# Substitutions in a nanobody against a DUF1905 domain-containing protein

The target is a DUF1905 domain-containing protein from Patescibacteria group.

Target sequence: MKRDFSFTGIAQQFPGSGGWVYVAVPKKFTKDLKQQRRAWGMYPITAHIGTTSWKTKLMMKKGGDFFVALKTTIRNREKIAIGDQVAVSFKLE

Starting nanobody, numbered sequentially along the chain: DVQLVESGGGLVQPGGSLRLSCAASESDPDILYWAWYRQGPGEQRELVAVIAFFGNTYYADSVKGRFTISRDNAKNMVYLLMSNLRPEDTAVYYCNRDDSDPWGQGTQVTVSS

A model of the two together, with the target as the first chain:
Amino acid sequence: MKRDFSFTGIAQQFPGSGGWVYVAVPKKFTKDLKQQRRAWGMYPITAHIGTTSWKTKLMMKKGGDFFVALKTTIRNREKIAIGDQVAVSFKLE
Amino acid sequence: DVQLVESGGGLVQPGGSLRLSCAASESDPDILYWAWYRQGPGEQRELVAVIAFFGNTYYADSVKGRFTISRDNAKNMVYLLMSNLRPEDTAVYYCNRDDSDPWGQGTQVTVSS
């Protein structure tokens, strides 16, 4: 099964969420991710942007959309602003 | 330093109910998951319930249908409603966020006839 994913997306901030920032995982990957279901609804990943890699978890919205959260420390290091196009890759653990 | 304070534990008879609370001293907009764990005598700490950012909930098989996790983001609180309690639910219960906060003292739940 596919374990490595790479795409570009727009850094966005969830309204009403208190402000964390994400990049949506393209819908074309949704079937592969759902077939590799993980315990606790948590999808542990190693994510990569620019020169930075970090361990995190995919978030899954009801209906099957997936997101990569961009923590503040990662955004500061890679100088990502809301609205930027970001090249993201991740490996599903 | 974020501090987690668990409360609401106590001694109850089998079949009883308790509501645990967890207060976090600070909000953190980067938190994705809130969780309750428990640790029984001589056992490792185990995951009991999870509530994800969008409200999806997940439970250990041993507590499904009996326990309900919920949260109040405005108050930085997470809760565990425990119903139909059994002696095997006896443990110290802990909360955590993204598995990254320092552990609190926990709250003792004792189910005994």
């Amino acid at each position: 099964m596919k374990r490595d994913f790479s795409f570009t997306g727009i850094a966005q901030q969830f309204p009403g969420s208190g402000g964390w920032v994400y990049v949506a995982v393209p819908k074309k990957f949704t079937k592969d991710l759902k077939q590799q279901r993980r315990a606790w609804g948590m999808y542990p990943i190693t994510a990569h942007i620019g020169t930075t890699s970090w361990k995190t978890k995919l978030m899954m919205k009801k209906g099957g959309d997936f997101f990569v959260a961009l923590k503040t420390t990662i955004r500061n290091r890679e100088k990502i602003a809301i609205g930027d196009q970001v090249a993201v890759s991740f490996k599903l653990e | 330093d974020v501090q987690l304070v668990e409360s609401g534990g106590g001694l109850v008879q089998p079949g009883g109910s308790l509501r645990l609370s967890c207060a976090a001293s600070e909000s953190d907009p980067d938190i994705l998951y809130w969780a309750w764990y428990r640790q029984g005598p001589g056992e490792q700490r185990e995951l009991v319930a999870v509530i994800a950012f969008f409200g999806n909930t997940y439970y250990a098989d041993s507590v499904k249908g009996r326990f309900t996790i919920s949260r109040d983001n405005a108050k930085n609180m997470v809760y565990l409603l425990m119903s139909n309690l059994r002696p095997e639910d006896t443990a110290v219960y802990y909360c955590n966020r993204d598995d990254s906060d320092p552990w609190g003292q926990g709250t003792q739940v004792t189910v005994s006839s």

Nothing here was measured: the complexes are computed models, and each candidate's binding is judged from its modelled complex and how confident the interface looks.

## D30T, F53A and F54G

This candidate changes three binder residues. Asp30, in CDR1, lies against the target's Lys71, and its side chain hydrogen-bonds to both the backbone and the side chain of Thr72. Phe53, in CDR2, packs against the target's Trp20 and Met59. Its neighbour Phe54 reaches Phe14, Met59, Lys61 and Phe67.

The candidate is expected to be a much weaker binder than the starting design, which remains the baseline. The model places the new side chains too uncertainly for contacts to be read. A likely reason for the loss is that alanine and glycine remove two large aromatic side chains from a largely nonpolar patch, though D30T may contribute too.

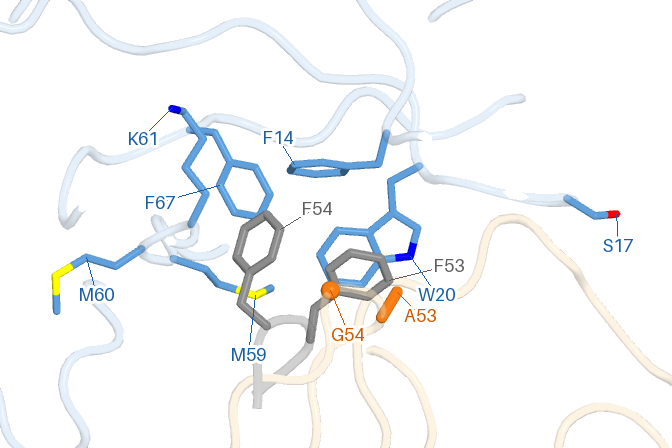
Close-up of F53A and F54G, with the old side chains in gray, the new ones in orange and target residues including Trp20, Met59 and Phe67 in blue. The close-ups each come from a single predicted structure, whose polar contacts are dashed; the discussion ignores those that don't recur across predictions.

## I31V, L32I, F53E and Y58S

The starting design is again the baseline. In CDR1, Ile31 only grazes the target's Trp20, while Leu32 packs against Trp20, Met59 and Ala69. In CDR2, Phe53 covers Trp20 and Met59, and Tyr58 sits on Trp40 and Gly41.

A predicted loss follows, plain but not as severe as the previous one, and the starting design is kept. No reliable pose emerges, so the new contacts are unknown. F53E probably hurts, since it puts a negative charge where an aromatic ring met Trp20 and Met59, but the four substitutions cannot be separated.

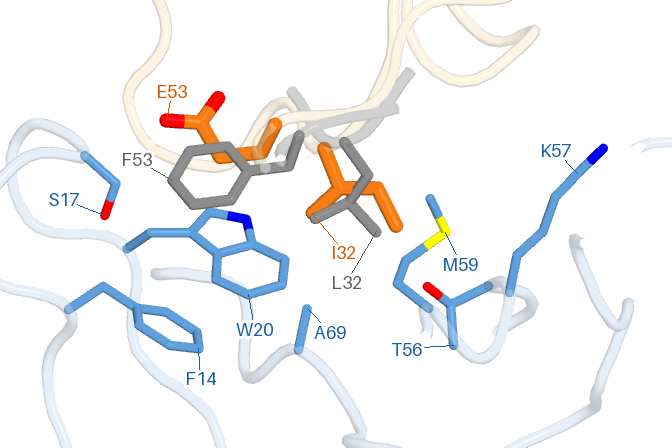
Close-up of L32I and F53E, with target residues including Trp20, Met59 and Ala69.

## F54A and D99Y

Phe54 of the binder touches the target's Phe14, Met59, Lys61 and Phe67. Asp99, in CDR3, comes only loosely near Lys57.

Predicted affinity is much lower, and the baseline does not change. The interface is again modelled without confidence. Alanine is far smaller than phenylalanine and probably cannot reach the same set of target residues; what Tyr99 adds or costs is unclear.

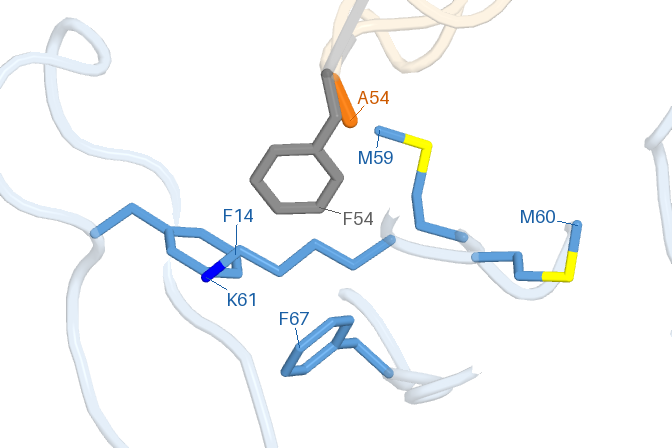
Close-up of F54A, laid onto the earlier design's pose, with target residues Phe14, Met59, Met60, Lys61 and Phe67.

## A52L and D98E

Ala52, in CDR2, makes no steady contact with the target. Asp98, in CDR3, lies loosely near the target's Lys57.

This candidate is expected to be a stronger binder, and it becomes the new baseline, carrying both substitutions forward. Leu52 now packs on the target's Met42 and Met59, and Glu98 forms a salt bridge with Lys71. Elsewhere, Pro29 gains contact with Gly18 and Leu32 with Lys71, while Ala60 lets go of Trp40. The larger nonpolar side chain at 52 suits two methionines and plausibly helps, but the pair was changed together, so neither substitution can claim the gain.

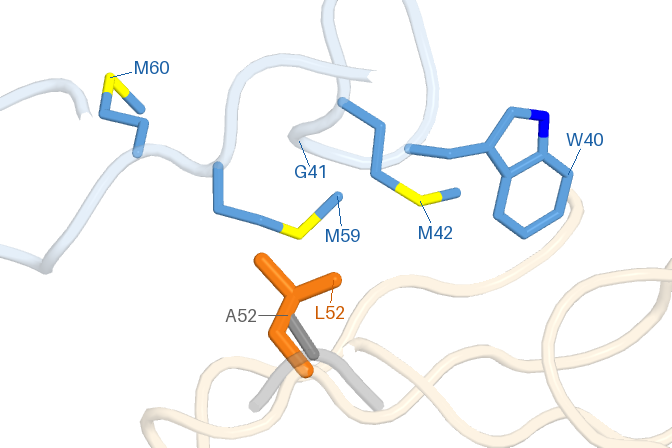
Close-up of A52L, with target residues including Met42, Met59 and Trp40.

## F54N and Y58F

In the new baseline, Phe54 touches the target's Phe14, Trp20, Met59, Met60, Lys61 and Phe67. Tyr58 packs on Trp40 and Gly41.

The result is a large predicted loss, and the baseline stands. Phe58 keeps both of its predecessor's contacts. Asn54, by contrast, has only weak proximity to Met60 and Lys62. With Phe53 still beside it, the smaller, polar asparagine apparently fails to replace what the aromatic ring was doing among these mostly nonpolar residues.

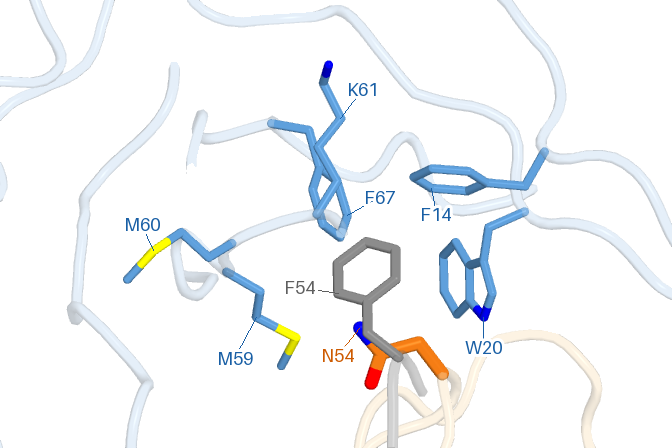
Close-up of F54N, with target residues including Phe14, Trp20, Met59 and Phe67.

## L32I and L52I

Both substitutions exchange leucine for isoleucine. The binder's Leu32 packs on the target's Trp20, Met59, Ala69 and Lys71, and Leu52 on Met42 and Met59.

This candidate is predicted to bind less well than the baseline, which is retained. Ile52 makes the same contacts as Leu52, and Ile32 loses only Lys71. Pro29 also leaves Gly18, and Phe54 leaves Trp20. The two side chains are equal in size and differ in branching, so shape may matter here, but the contacts alone do not fully explain the loss.

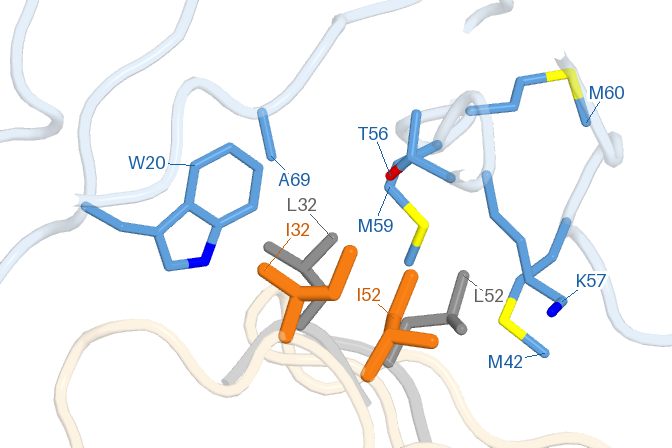
Close-up of L32I and L52I, with target residues including Trp20, Met42, Met59 and Ala69.

## F54L and E98D

Phe54 still spans the target's Phe14, Trp20, Met59, Met60, Lys61 and Phe67, and Glu98 holds its salt bridge with Lys71.

Predicted affinity is lower, and neither substitution is kept. Leu54 retains only Phe14 and Phe67, and Asp98 has no steady partner. Leu32 also gives up Ala69 and Lys71, while Ile31 gains a backbone hydrogen bond to Trp20. Leucine is nonpolar but smaller and not aromatic, which probably explains its narrower reach. How much the lost salt bridge matters cannot be told from this pair.

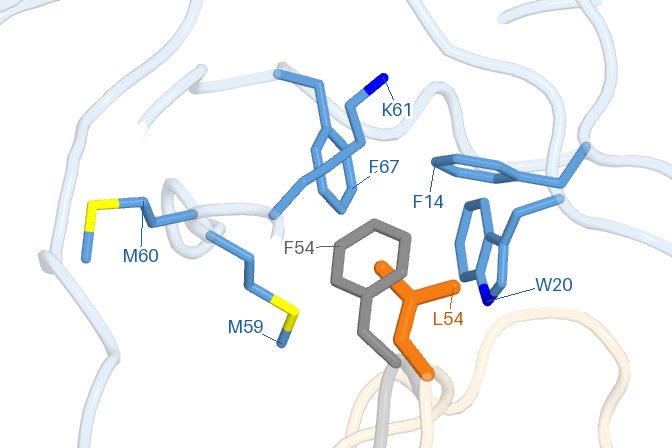
Close-up of F54L, with target residues including Phe14, Trp20, Met59 and Phe67.

## D30R, F54L, Y58G and Y59T

Here F54L returns in different company. In the baseline, Asp30 touches the target's Lys71 and hydrogen-bonds to Thr72, Phe54 covers its broad patch, Tyr58 packs on Trp40 and Gly41, and Tyr59 comes close to Trp40.

The outcome is a large predicted loss, leaving the baseline in place. The modelled pose is too uncertain to show where the new side chains go. D30R exchanges a negative charge near Lys71 for a positive one, so repulsion is a reasonable suspicion, although three other changes accompany it.

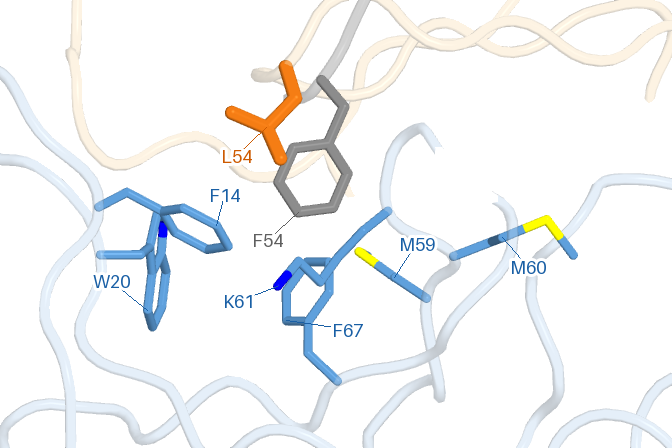
Close-up of F54L in this candidate, with target residues including Phe14, Trp20, Met59 and Phe67.

## F53Y and Y59R

Phe53 of the baseline packs on the target's Phe14 and Trp20, and Tyr59 lies loosely near Trp40.

Predicted affinity is essentially unchanged, and the baseline carries on without either substitution. Tyr53 keeps the contacts with Phe14 and Trp20, and Arg59 remains only loosely near Trp40. Asp30 gains a backbone hydrogen bond to Lys71, while Phe54 loses Met59. Tyrosine preserves the aromatic ring, which fits the small effect.

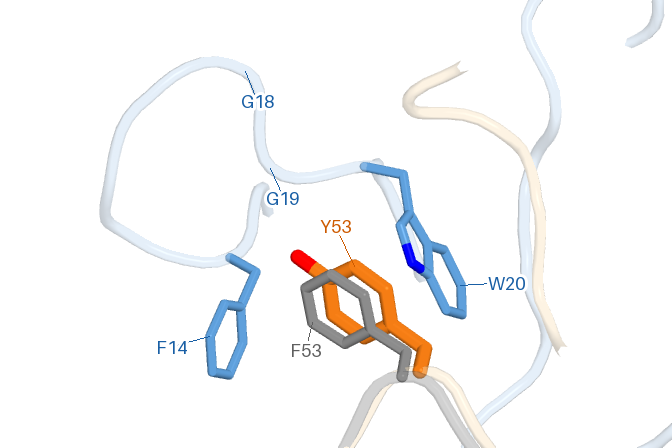
Close-up of F53Y, with target residues Phe14, Gly18, Gly19 and Trp20.

## D30L, L32P, L52F and Y58F

This candidate alters both CDR1 and CDR2. Asp30 has its contact with the target's Lys71 and its hydrogen bonds to Thr72; Leu32 packs on Trp20, Met59, Ala69 and Lys71; Leu52 on Met42 and Met59; and Tyr58 on Trp40 and Gly41.

It is expected to be a far weaker binder, so the baseline persists. No contacts can be read with confidence. Leucine at position 30 cannot make the side-chain hydrogen bonds that aspartate makes to Thr72, a likely part of the problem, but the contributions of the four substitutions are not separable.

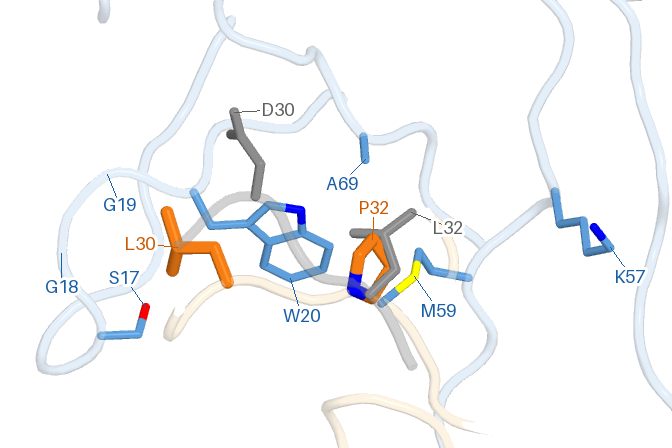
Close-up of D30L and L32P, with target residues including Trp20, Lys57, Met59 and Ala69.

## F53I, F54N and Y58F

F54N and Y58F appear together again, now with F53I. The baseline's Phe53 packs on the target's Phe14 and Trp20, Phe54 on its six-residue patch, and Tyr58 on Trp40 and Gly41.

The prediction is a gain, and all three substitutions enter the new baseline. Ile53 packs on Trp20 and Phe67. Asn54 touches Phe14, Trp20 and Phe67, and its side chain hydrogen-bonds to the backbone of Met60. Phe58 keeps Trp40 and Gly41. The gain comes even though Glu98 loses its salt bridge with Lys71.

The earlier candidate with F54N and Y58F alone, made from the same baseline, was predicted to be much weaker. F53I is therefore what separates the two outcomes. Perhaps the smaller isoleucine gives Asn54 room to settle.

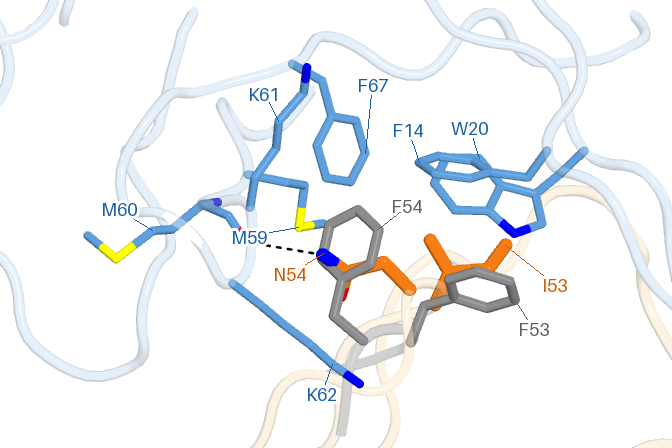
Close-up of F53I and F54N, with target residues including Phe14, Trp20, Met60 and Phe67.

## I31F, Y33F and D101P

In the updated baseline, neither Ile31 nor Asp101 has a steady target contact. Tyr33, in CDR1, packs on the target's Met42 and hydrogen-bonds to Lys57.

This is a predicted loss, and the baseline is unchanged. Phe31 does pack on Trp20, and Phe33 on Met42 and Lys57, while Pro101 touches nothing steadily. Leu32 trades Ala69 for Lys57. Phenylalanine lacks tyrosine's hydroxyl, so the lost hydrogen bond to Lys57 may carry a cost, though D101P could also contribute.

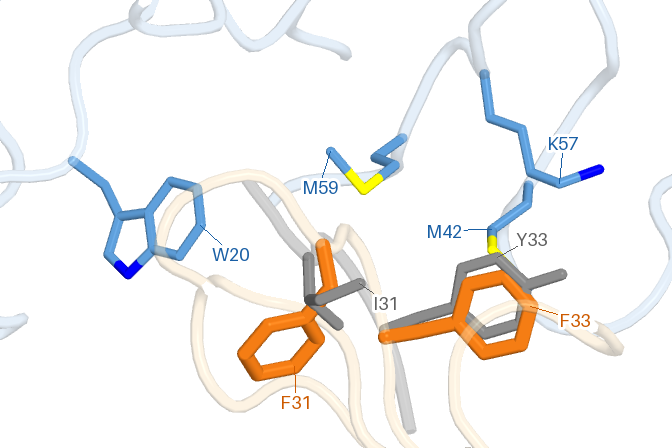
Close-up of I31F and Y33F, with target residues Trp20, Met42, Lys57 and Met59.

## Y33H, V50H, I53M and N54D

Tyr33 touches the target's Met42 and hydrogen-bonds to Lys57, and Val50 packs on Trp40. Ile53 sits on Trp20 and Phe67, and Asn54 touches Phe14, Trp20 and Phe67 while hydrogen-bonding to the backbone of Met60.

Predicted affinity is much lower, and the baseline holds. Yet many contacts survive: His33 keeps both of Tyr33's partners, His50 touches Trp40 and Met42, and Met53 reaches Phe14, Trp20, Phe67 and Ala69. The clearest change is at Asp54, which keeps Phe14 but moves its hydrogen bond to the backbone of Lys62. Losing Asn54's nonpolar contacts may hurt, but the contacts do not account for so large a drop.

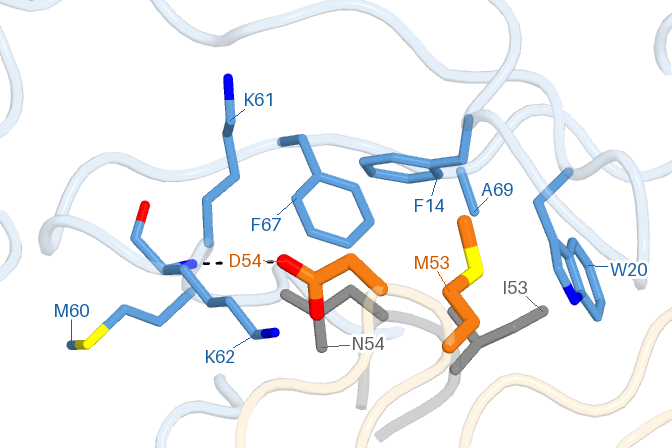
Close-up of I53M and N54D, with target residues including Phe14, Trp20, Met60, Lys62 and Phe67.

## P29L, D30L, V50L and G55K

Pro29 only brushes the target's Thr72, whereas Asp30 packs on Lys71 and Thr72 and hydrogen-bonds to the latter. Val50 packs on Trp40, and Gly55, in CDR2, lies near Lys62.

A large loss is predicted, and none of these substitutions is adopted. The pose is not dependable enough to assign new contacts. Lys55 would bring a positive charge towards the target's Lys62, an unfavourable pairing, but that is only one of four changes.

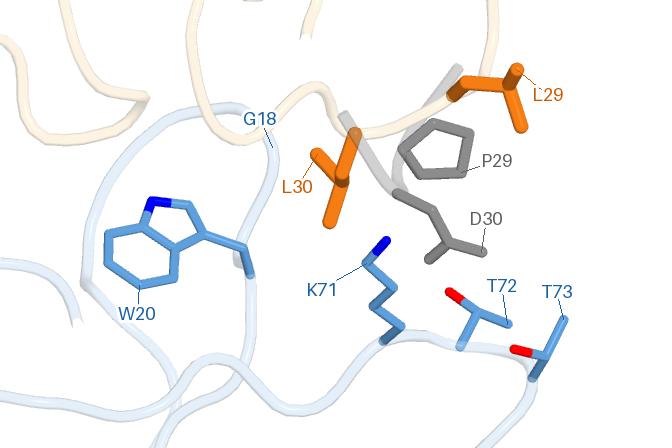
Close-up of P29L and D30L, laid onto the earlier design's pose, with target residues including Trp20, Lys71 and Thr72.

## D30S, L32I and I53V

The baseline's Asp30 engages the target's Lys71 and Thr72, Leu32 packs on Met59 and Ala69, and Ile53 on Trp20 and Phe67.

The candidate is expected to be a much weaker binder, and the baseline remains. Its interface cannot be modelled with confidence. Serine can still hydrogen-bond, but it lacks the negative charge that aspartate offers Lys71, which may be part of the reason.

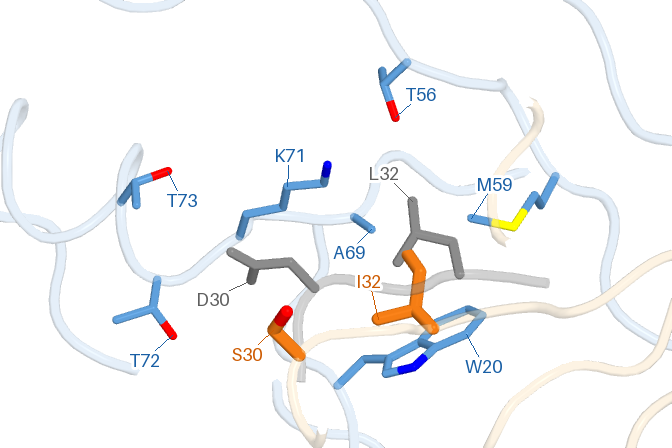
Close-up of D30S and L32I, with target residues including Met59, Ala69, Lys71 and Thr72.

## I31F and Y33F

These two substitutions now appear without D101P. Ile31 has no steady contact in the baseline; Tyr33 packs on the target's Met42 and hydrogen-bonds to Lys57.

The pair gives a predicted loss, and the baseline is not replaced. Phe31 finds no steady partner, Phe33 packs on Met42 and Lys57, and Leu32 loses Ala69. The missing tyrosine hydroxyl is again a plausible cost, and D101P is evidently not needed for a loss.

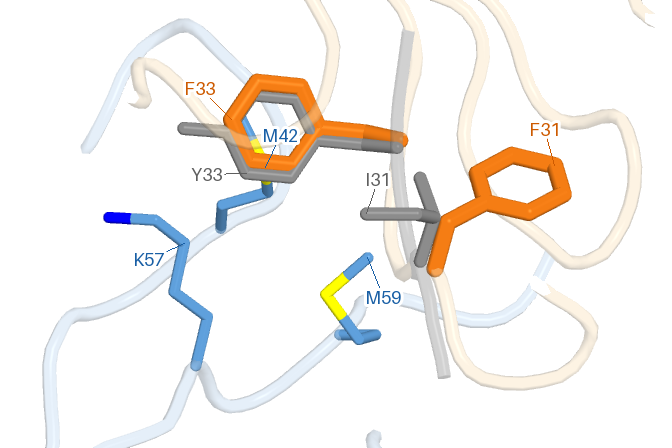
Close-up of I31F and Y33F, with target residues Met42, Lys57 and Met59.

## I31F, Y33F, G55E and E98D

The same phenylalanine pair is joined by two changes at acidic or lysine-facing positions. Gly55 lies loosely near the target's Lys62, and Glu98 no longer has a steady contact.

This candidate is predicted to bind better than the baseline and replaces it, with all four substitutions carried forward. Phe31 packs on Trp20 and makes a backbone hydrogen bond to it; Phe33 packs on Met42 and Lys57. Leu32 swaps Ala69 for Lys57, Ile53 gains Met59, and the binder's Asn73 gains Trp20. Glu55 stays only loosely near Lys62, and Asp98 touches nothing steadily.

Because I31F and Y33F alone gave a predicted loss from the same baseline, adding G55E and E98D together makes the difference. Glu55 offers a charge opposite to that of Lys62, which may help, but the two additions were not separated.

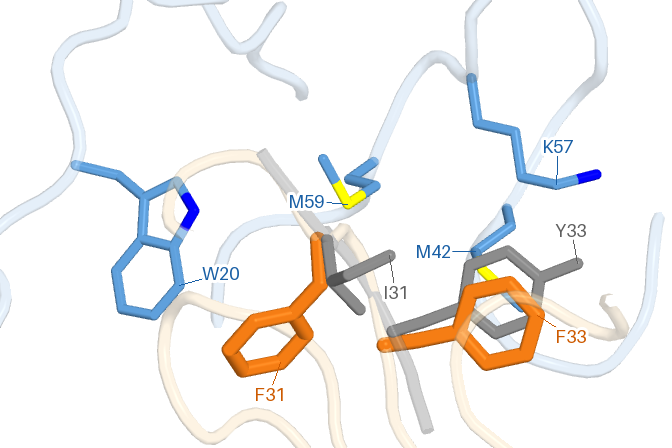
Close-up of I31F and Y33F in this candidate, with target residues Trp20, Met42, Lys57 and Met59.

## The final design

The last baseline is the best design overall, and it is predicted to be a far stronger binder than the starting nanobody. It differs from the start by I31F, Y33F, A52L, F53I, F54N, G55E and Y58F; position 98 is back to aspartate.

Final sequence: DVQLVESGGGLVQPGGSLRLSCAASESDPDFLFWAWYRQGPGEQRELVAVILINENTFYADSVKGRFTISRDNAKNMVYLLMSNLRPEDTAVYYCNRDDSDPWGQGTQVTVSS

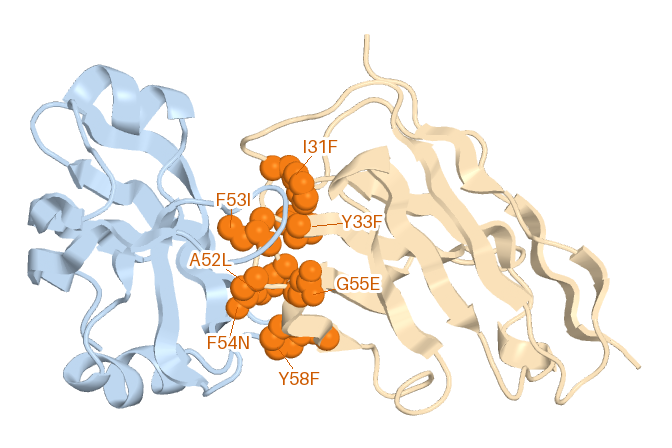
The whole final complex, with the target in pale blue, the binder in pale orange and the side chains that differ from the start shown as orange spheres.

## What this target wants from a binder

The predictions favor an acidic anchor in CDR1 beside a nonpolar CDR2. Asp30 is the anchor, meeting the target's Lys71 and Thr72. Threonine, arginine, leucine and serine there all came with large predicted losses, though always alongside other changes. Leucine is the safer choice at 32, since isoleucine and proline appeared only in weaker candidates.

Around the target's Trp20, Met42 and Met59, nonpolar side chains are favored. Leu52 fits this pattern, and Phe31 and Phe33 serve the final design, although that phenylalanine pair needed the accompanying changes at 55 and 98 to give a predicted gain. At 50, valine against Trp40 is worth keeping; histidine and leucine there occurred only in much weaker candidates.

Positions 53 and 54 are best designed together. With Phe53 in place, replacing Phe54 by alanine, leucine or asparagine went with predicted losses. With Ile53, Asn54 works, combining contacts to Phe14 and Phe67 with a hydrogen bond to the backbone of Met60. Small side chains at both positions, or a charge at either, are best avoided.

At 58, phenylalanine keeps the contact with Trp40 and Gly41, whereas serine and glycine appeared only in weaker candidates. Near Lys62, position 55 seems to prefer glutamate to lysine, with the doubt that neither was tested alone. A salt bridge from 98 to Lys71 seems dispensable, since the final design does without it.